Side-chain edits in a nanobody against a bacterial pyridoxamine 5'-phosphate oxidase family protein

Target sequence: MASYFDSIPGHLASWIEAQPMFFVATAPSGDAGHVNLSPKGLDTFRIVDPGTVAYLDLVGSGAETIAHLRQNGRIVVMFCGFDQPRRILRIWGEGRALFPGDPQHSLLAGSFPEIPGSRSIIRVDIRKVGTSCGGGVPLMQMISDRDYLPAWAEKKGPDAMWEYQKENNARSLDGLPAMEFMTRQQLRSRVREGAWGSSGRVRQVR

Starting nanobody: DVQLQESGGGLVQAGGSLRLSCAASGSTSSIYRMGWWRQAPGKEREFVARITTKGVTLLADSVKGRFTISIDSAENTLALQMNRLKPEDTAVYYCFARARGFYWGQGTQVTVSS

This is the structural model for those sequences.
């Protein structure tokens, strides 16, 4: 049986808080291009209030989500229950990528742990929450988070991470604009002030 | 490799107050957030409150305005101040920590008599 809500009810918020991972899907506008689906883990998901969720976006995956959100804002977040109770939960909403230097990024950043390699915060304004049975989802037991992405990001360091993102995250698989990049000079100025990747002031990223 | 020990549970009359504590030991520097869940007999475990390492809190609607969550990061001690207790608050209260996994205490009983 499917159930629908305009915001997150309290018992579903309780369930979400115990989930070790989630999935994010976005799509480009129009008839062309590829749908994106991404698994997300670590302690990166937050309920801000019953109508708003956010997650900490980490470098290492492609930037399709950011590109699609720039076009149309359409996003769904999905949780699967791998233990009791059986449940699939979807959150449909309007998503925005928030970068360091944006006041809304600063407001949300305190909700998240400091994880090496964070790129943005994706804020989702909820339009609909839905549940379904989850009867086909297998029972599984969490062993632990992997530390691969944070360790990889930490080992690279800020300069190499900026170069990596410039090389790999400026455009989506379909060539859609995703992230905009500052020069290293601009980035270093921001890093001294504690902002990562904020205020791309003097150069266009293409 | 995070161990959690709750204390401060007990019997209290409706309208009264209790303060729960949870001491964390082991790999405590890897903790991202801590909090409280509760379970009444025959019911699902339910979220009560959590706090991040930067002090950002989330409380269940059923306890907003009555419960306060705090952490003493120097002593790795989580606290839940519970005021204006109701019989519906009767449950075993579990401390939890989110680090590389989810870690739980053994629970402490809170009983609110009418």
């Amino acid at each position: 049986m499917a159930s629908y809500f305009d915001s997150i009810p309290g018992h579903l918020a309780s369930w979400i808080e115990a989930q070790p991972m989630f999935f994010v899907a976005t799509a480009p506008s129009g008839d062309a291009g590829h749908v994106n689906l991404s698994p997300k883990g670590l302690d990166t998901f937050r309920i801000v209030d019953p109508g708003t969720v956010a997650y900490l976006d980490l470098v290492g995956s492609g930037a399709e989500t950011i590109a699609h959100l720039r076009q149309n804002g359409r996003i769904v977040v999905m949780f699967c229950g791998f233990d009791q109770p059986r449940r699939i939960l979807r959150i449909w909403g309007e998503g925005r990528a928030l970068f360091p230097g944006d006041p809304q990024h600063s407001l949300l950043a305190g909700s998240f742990p400091e994880i090496p390699g964070s790129r943005s915060i994706i804020r989702v304004d909820i339009r609909k929450v839905g549940t379904s049975c989850g009867g086909g989802v297998p029972l599984m037991q969490m062993i632990s988070d992997r530390d691969y992405l944070p360790a990889w990001a930490e080992k690279k360091g800020p300069d190499a991470m900026w170069e990596y993102q410039k090389e790999n995250n400026a455009r989506s698989l379909d060539g859609l604009p995703a992230m905009e990049f500052m020069t290293r000079q601009q980035l270093r100025s921001r890093v001294r002030e504690g902002a990562w990747g904020s205020s791309g002031r003097v150069r266009q990223v293409r | 490799d995070v161990q959690l020990q709750e204390s401060g549970g007990g019997l209290v009359q409706a309208g009264g107050s209790l303060r729960l504590s949870c001491a964390a030991s082991g790999s405590t520097s890897s903790i991202y957030r801590m909090g409280w869940w509760r379970q009444a007999p025959g019911k699902e475990r339910e979220f009560v409150a959590r706090i991040t390492t930067k002090g950002v809190t989330l409380l269940a609607d059923s306890v907003k305005g009555r419960f306060t969550i705090s952490i003493d990061s120097a002593e790795n001690t989580l606290a839940l101040q519970m005021n204006r207790l109701k019989p519906e608050d009767t449950a075993v209260y579990y401390c939890f920590a989110r680090a590389r996994g989810f870690y739980w205490g053994q629970g402490t009983q809170v009983t609110v008599s009418s």

The target site combines a helical stretch bearing Ser14, Glu17 and Ala18, a segment around Gly110 to Pro113, and loops carrying Asp43, Asp145 and Asp147. It is largely acidic, although it includes Arg46. Numbering is sequential along each chain and follows no antibody scheme. Edited residues belong to the binder, and their contact partners to the target. All structures and outcomes are computed, not measured, and may be mistaken.

1. The first step pairs Leu58Val in CDR2 with Arg100Tyr in CDR3. Leu58 rests against target Glu17, while Arg100 hydrogen-bonds to the Asp145 backbone and forms a salt bridge with Asp147. The variant comes out far behind the starting design in the prediction and has no reliable placement. Losing the charge pair is a plausible cause, but the edits are not separated.

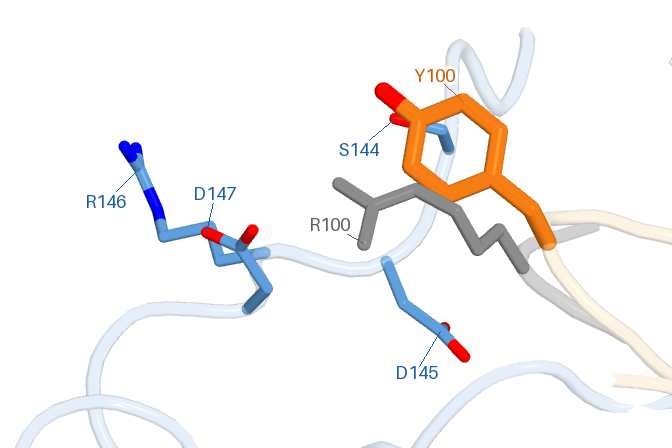
Arg100Tyr is overlaid on the earlier pose near target Asp145 and Asp147, with the old side chain gray, the new one orange and target residues blue. Only one of the repeated predictions is pictured each time, with dashes for its possible hydrogen bonds; the description keeps to bonds found in a majority of the models.

2. Lys54Phe replaces a CDR2 lysine that touches target Gly110 and pairs with Glu114. This design is expected to be a much weaker binder than the start. Its position is uncertain, but a bulky, uncharged ring may suit this polar patch poorly.

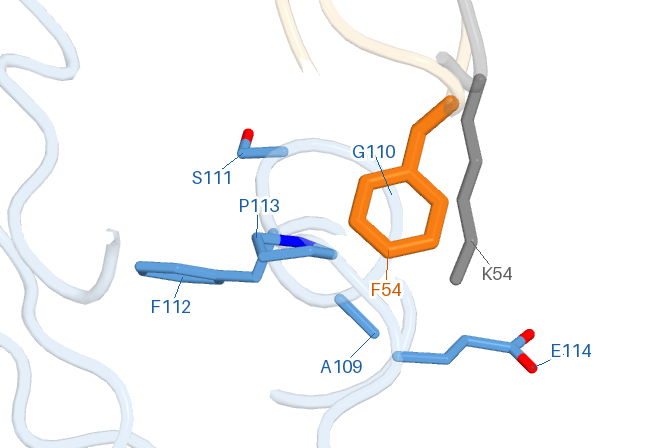
Lys54Phe is overlaid on the earlier pose beside target Gly110 and Glu114.

3. Arg50Asp and Arg100His alter the arginines that pair with target Glu17 and Asp147, respectively. By the score, the result is far inferior to the start, and no dependable complex emerges. Asp50 could repel Glu17, and a mostly neutral histidine could fail to hold Asp147; either might account for the drop.

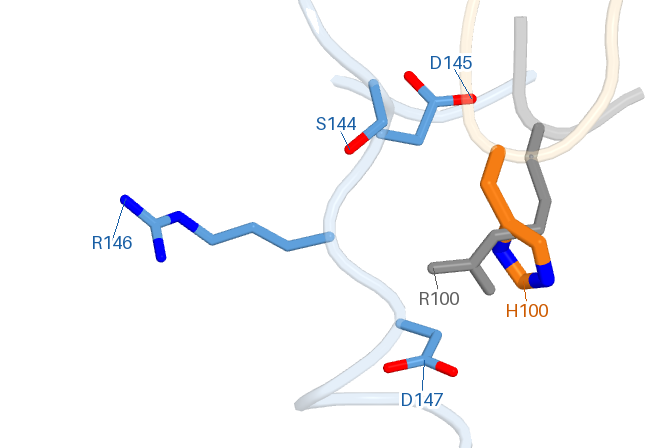
Arg100His is shown with target Asp145 and Asp147.

4. In CDR3, Arg98Tyr changes a residue that hydrogen-bonds to the target Leu42 backbone, lies against Asp43 and forms a salt bridge with Asp145. The prediction puts it far behind the start, with its contacts unresolved. A positive charge between two aspartates probably matters, and tyrosine supplies none.

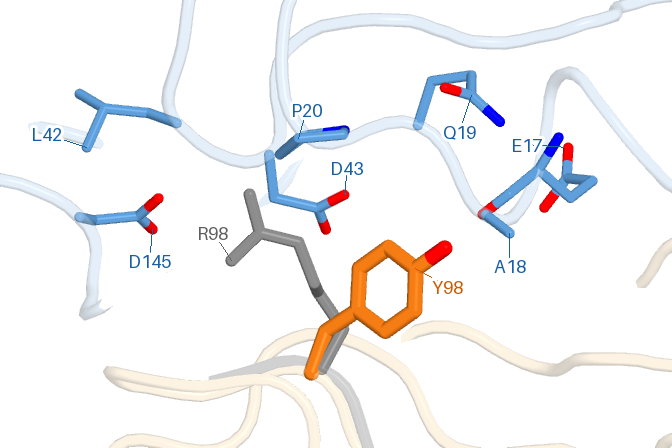
Arg98Tyr is overlaid on the earlier pose among target Leu42, Asp43 and Asp145.

5. Tyr32Gly in CDR1 accompanies Thr53Ser in CDR2. Tyr32 leans on target Asp43 and Pro113, whereas Thr53 has no consistent partner. The pair is superior by the score, and both edits are carried forward. Gly32 only grazes Asp43, Arg46 and Pro113, and Ser53 brushes Pro113. These faint contacts do not explain the gain, and neither edit can be credited alone.

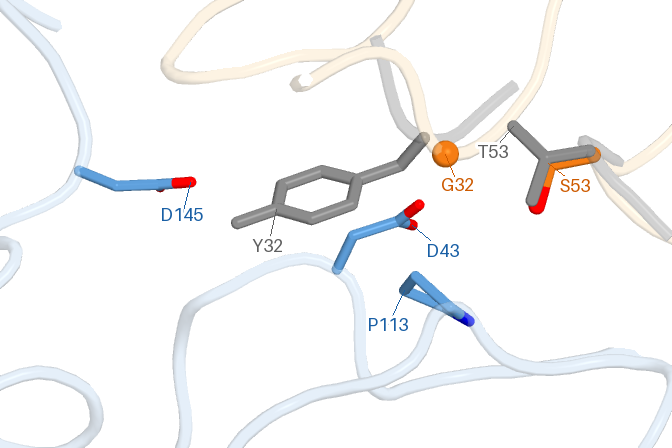
Tyr32Gly and Thr53Ser appear with target Asp43, Pro113 and Asp145.

6. Gly32Arg puts a long side chain where glycine scarcely reaches target Asp43, Arg46 and Pro113. It comes out ahead of the best design so far in the prediction and is kept. Arg32 hydrogen-bonds to the Leu42 backbone and rests on Pro113. Binder Arg98 gives up its own bond to Leu42, while binder Arg100 regains its salt bridge with Asp147. A flexible, positive hydrogen-bond donor likely suits these acidic surroundings.

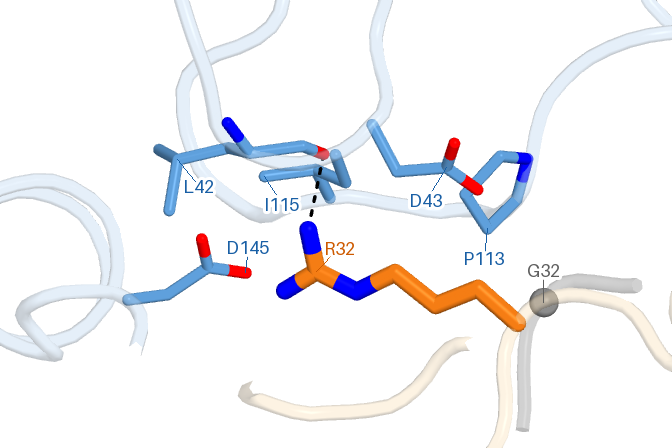
Gly32Arg is shown among target Leu42, Asp43, Pro113 and Asp145.

7. This step combines Arg33Val and Leu58Tyr. Arg33, in CDR1, forms salt bridges with target Glu17 and Asp43 and hydrogen-bonds to the Glu17 backbone; Leu58 also touches Glu17. A much weaker binder than the best design so far is expected, and the variant cannot be placed reliably. Valine can make none of those polar bonds, which may be responsible, although this step alone cannot apportion the effect.

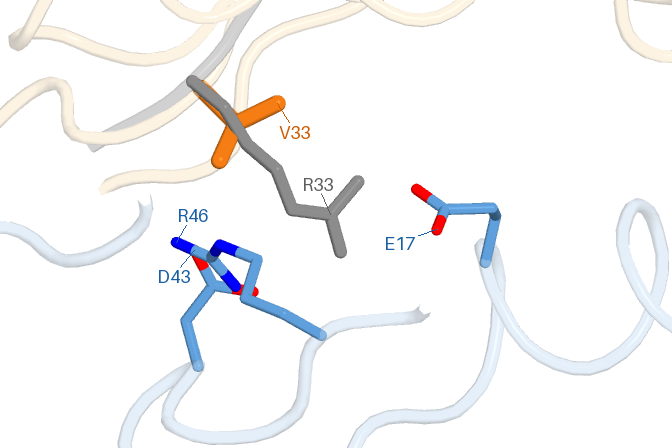
Arg33Val is overlaid on the earlier pose near target Glu17, Asp43 and Arg46.

8. Arg32Ile is joined by Thr52Asp in CDR2. Arg32 engages target Leu42 and Pro113, and Thr52 lightly touches Arg46, Gly110 and Ser111. The variant is far inferior by the score to the best design so far, and its arrangement is unclear. Losing the arginine's hydrogen bond could hurt, as could bringing a carboxylate to a mostly acidic site.

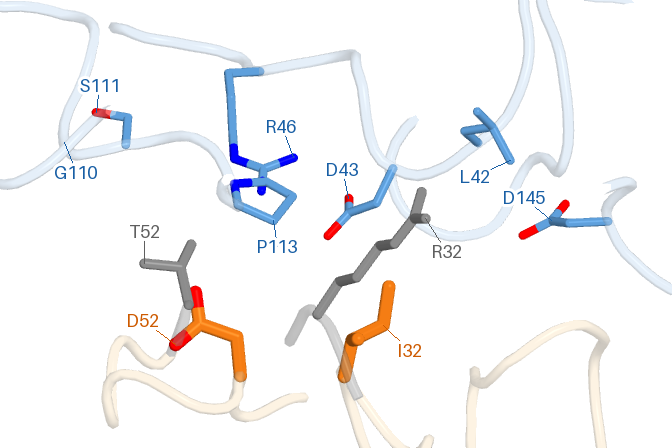
Arg32Ile and Thr52Asp appear with target Leu42, Arg46, Gly110 and Pro113.

9. Arg98Tyr recurs, now in a design where Arg98 contacts target Asp43 and pairs with Asp145 but no longer bonds to Leu42. It falls far behind the best design so far in the prediction, again without a settled position. The repeat suggests that the acidic partners, more than the Leu42 bond, make arginine valuable here.

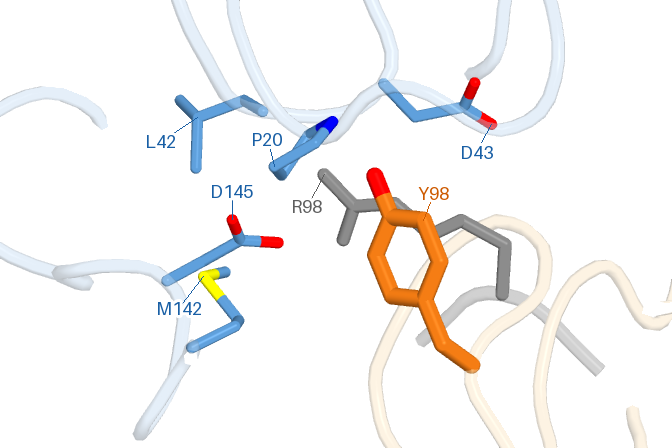
Arg98Tyr is shown beside target Asp43 and Asp145.

10. Leu58Tyr alone replaces the leucine lying against target Glu17. The variant is expected to be a stronger binder than the best design so far, and the edit is retained. Tyr58 keeps the Glu17 contact and also reaches Ile47, so the larger ring probably covers more surface. Binder Phe47 recovers a backbone hydrogen bond to target Ser14, while binder Lys54 loses a bond to the target Phe112 backbone. This result points to Arg33Val as the liability in step 7.

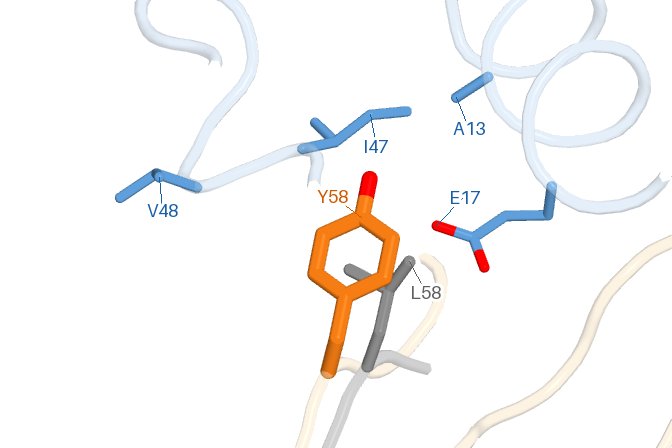
Leu58Tyr is shown with target Glu17 and Ile47.

11. Arg33Leu and Phe102Met come together. Arg33 bridges target Glu17 and Asp43, and Phe102, in CDR3, nestles against Ala18, Gln19, Pro20 and Met142. Relative to the best design so far, the pair is greatly inferior by the score and yields no trustworthy complex. The missing charge, the missing ring or both may be responsible.

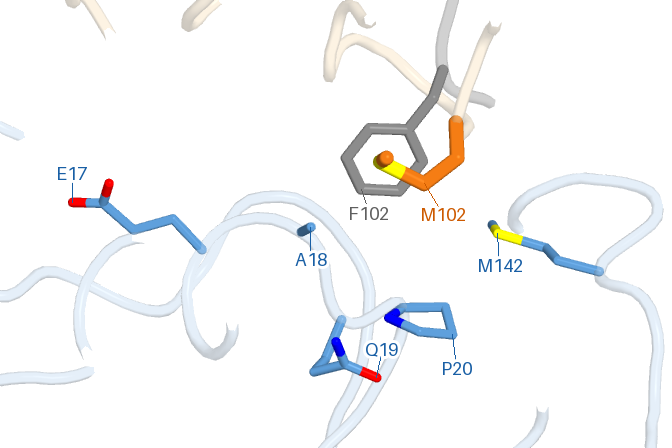
Phe102Met appears among target Ala18, Gln19, Pro20 and Met142.

12. Arg98Thr and Phe102Val shorten two CDR3 side chains, one meeting target Asp43 and Asp145, the other the patch around Pro20 and Met142. The prediction leaves this variant far behind the best design so far. Its contacts are undetermined, but these short, branched residues plausibly fall short of their partners.

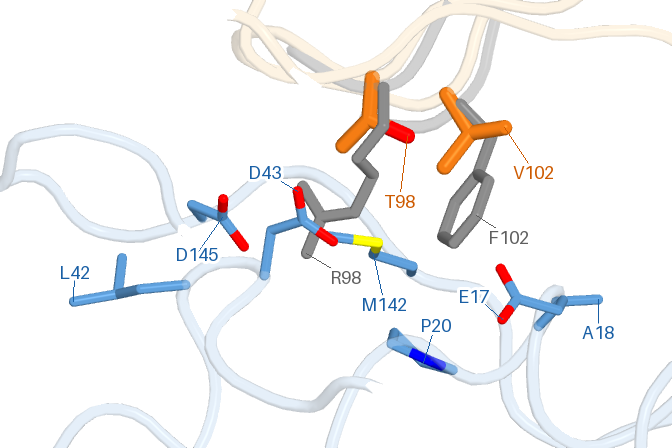
Arg98Thr and Phe102Val are overlaid on the earlier pose near target Pro20, Asp43, Met142 and Asp145.

13. Thr52Ile changes a threonine that, in the best design so far, hydrogen-bonds to the target Gly110 backbone and sits against Ser111. A weaker binder is expected. Ile52 touches Ser111 and Phe112 but makes no hydrogen bond, suggesting that extra nonpolar contact does not repay the loss of the hydroxyl.

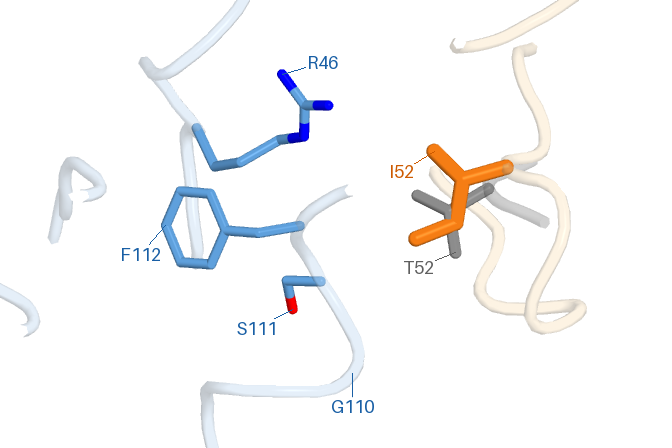
Thr52Ile is shown beside target Gly110, Ser111 and Phe112.

14. Arg33Asn is a single edit at the arginine spanning target Glu17 and Asp43. By the score it is far inferior to the best design so far, and no clear binding mode appears. Polarity alone seems insufficient; the position probably needs arginine's reach and charge.

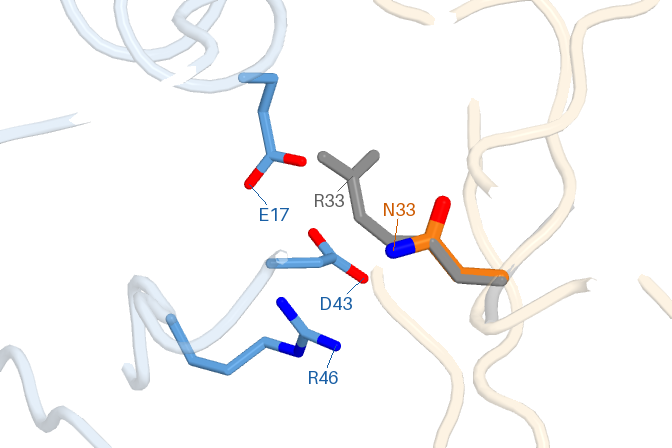
Arg33Asn is overlaid on the earlier pose with target Glu17, Asp43 and Arg46.

15. Arg33Gly is paired with Val56His in CDR2. Arg33 holds target Glu17 and Asp43, while Val56 lies against Gly110 and Ser111. The variant comes out far behind the best design so far in the prediction, with uncertain placement. Losing Arg33 could suffice, as in step 14, so the histidine's effect remains unknown.

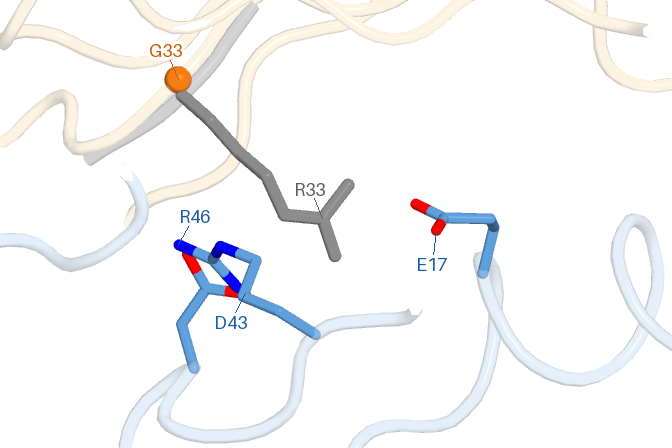
Arg33Gly is overlaid on the earlier pose beside target Glu17, Asp43 and Arg46.

16. Arg32Tyr restores the starting residue. Arg32 now bonds to the target Leu42 backbone, contacts Asp43 and Pro113, and pairs with Asp145. The reversion is inferior by the score to the best design so far. Tyr32 retains only the Asp43 and Pro113 contacts; binder Arg98 resumes the Leu42 bond, and binder Tyr58 loses contact with Glu17. The comparison suggests that positive charge is useful here.

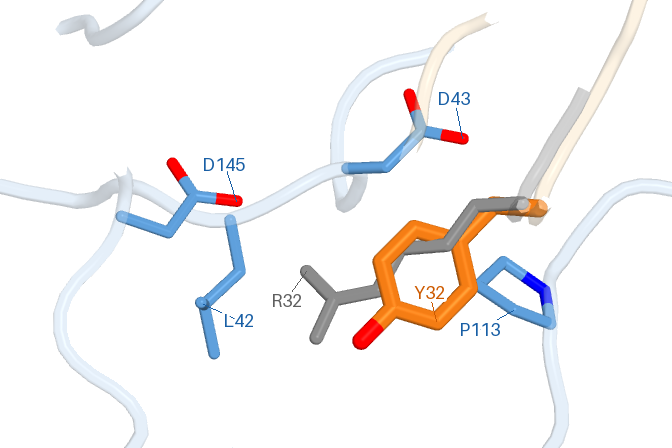
Arg32Tyr appears with target Leu42, Asp43, Pro113 and Asp145.

17. Thr52Pro replaces the threonine that bonds to target Gly110 and touches Ser111. It is expected to give a much weaker binder than the best design so far. Pro52 keeps only the Ser111 contact, while binder Arg32 loses its Leu42 bond and binder Tyr58 its Glu17 contact. Besides lacking a hydroxyl, proline may distort CDR2 and shift the wider interface.

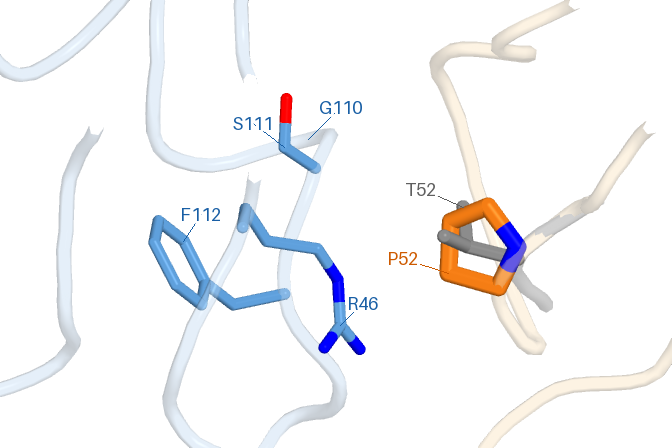
Thr52Pro is shown near target Gly110, Ser111 and Phe112.

The best design overall is that of step 10, carrying Tyr32Arg, Thr53Ser and Leu58Tyr. It is far superior to the start by the score, and its interface is predicted with confidence.

Final nanobody: DVQLQESGGGLVQAGGSLRLSCAASGSTSSIRRMGWWRQAPGKEREFVARITSKGVTYLADSVKGRFTISIDSAENTLALQMNRLKPEDTAVYYCFARARGFYWGQGTQVTVSS

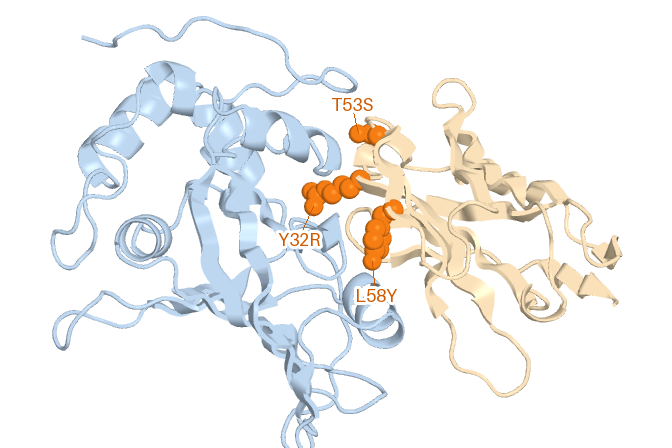
The final complex has the target in pale blue and the binder in pale orange, with side chains that differ from the start as orange spheres.

The predictions favor a binder that meets this target's carboxylates with long, positive side chains. Binder Arg33 spans Glu17 and Asp43, Arg98 pairs with Asp145, and Arg32 reaches both Asp145 and the Leu42 backbone; single edits support all three. Binder Arg50 and Arg100 pair with Glu17 and Asp147, and Phe102 covers the patch around Pro20 and Met142, but evidence for these comes only from combined edits.

Around this charged core, the predictions favor tyrosine over leucine at binder position 58 and a small hydrogen-bonding threonine at 52, while framework Trp37 and Phe47 rest on the target helix at Ser14 and Glu17. They disfavor neutral replacements for Arg33 or Arg98, phenylalanine at 54, and isoleucine or especially proline at 52.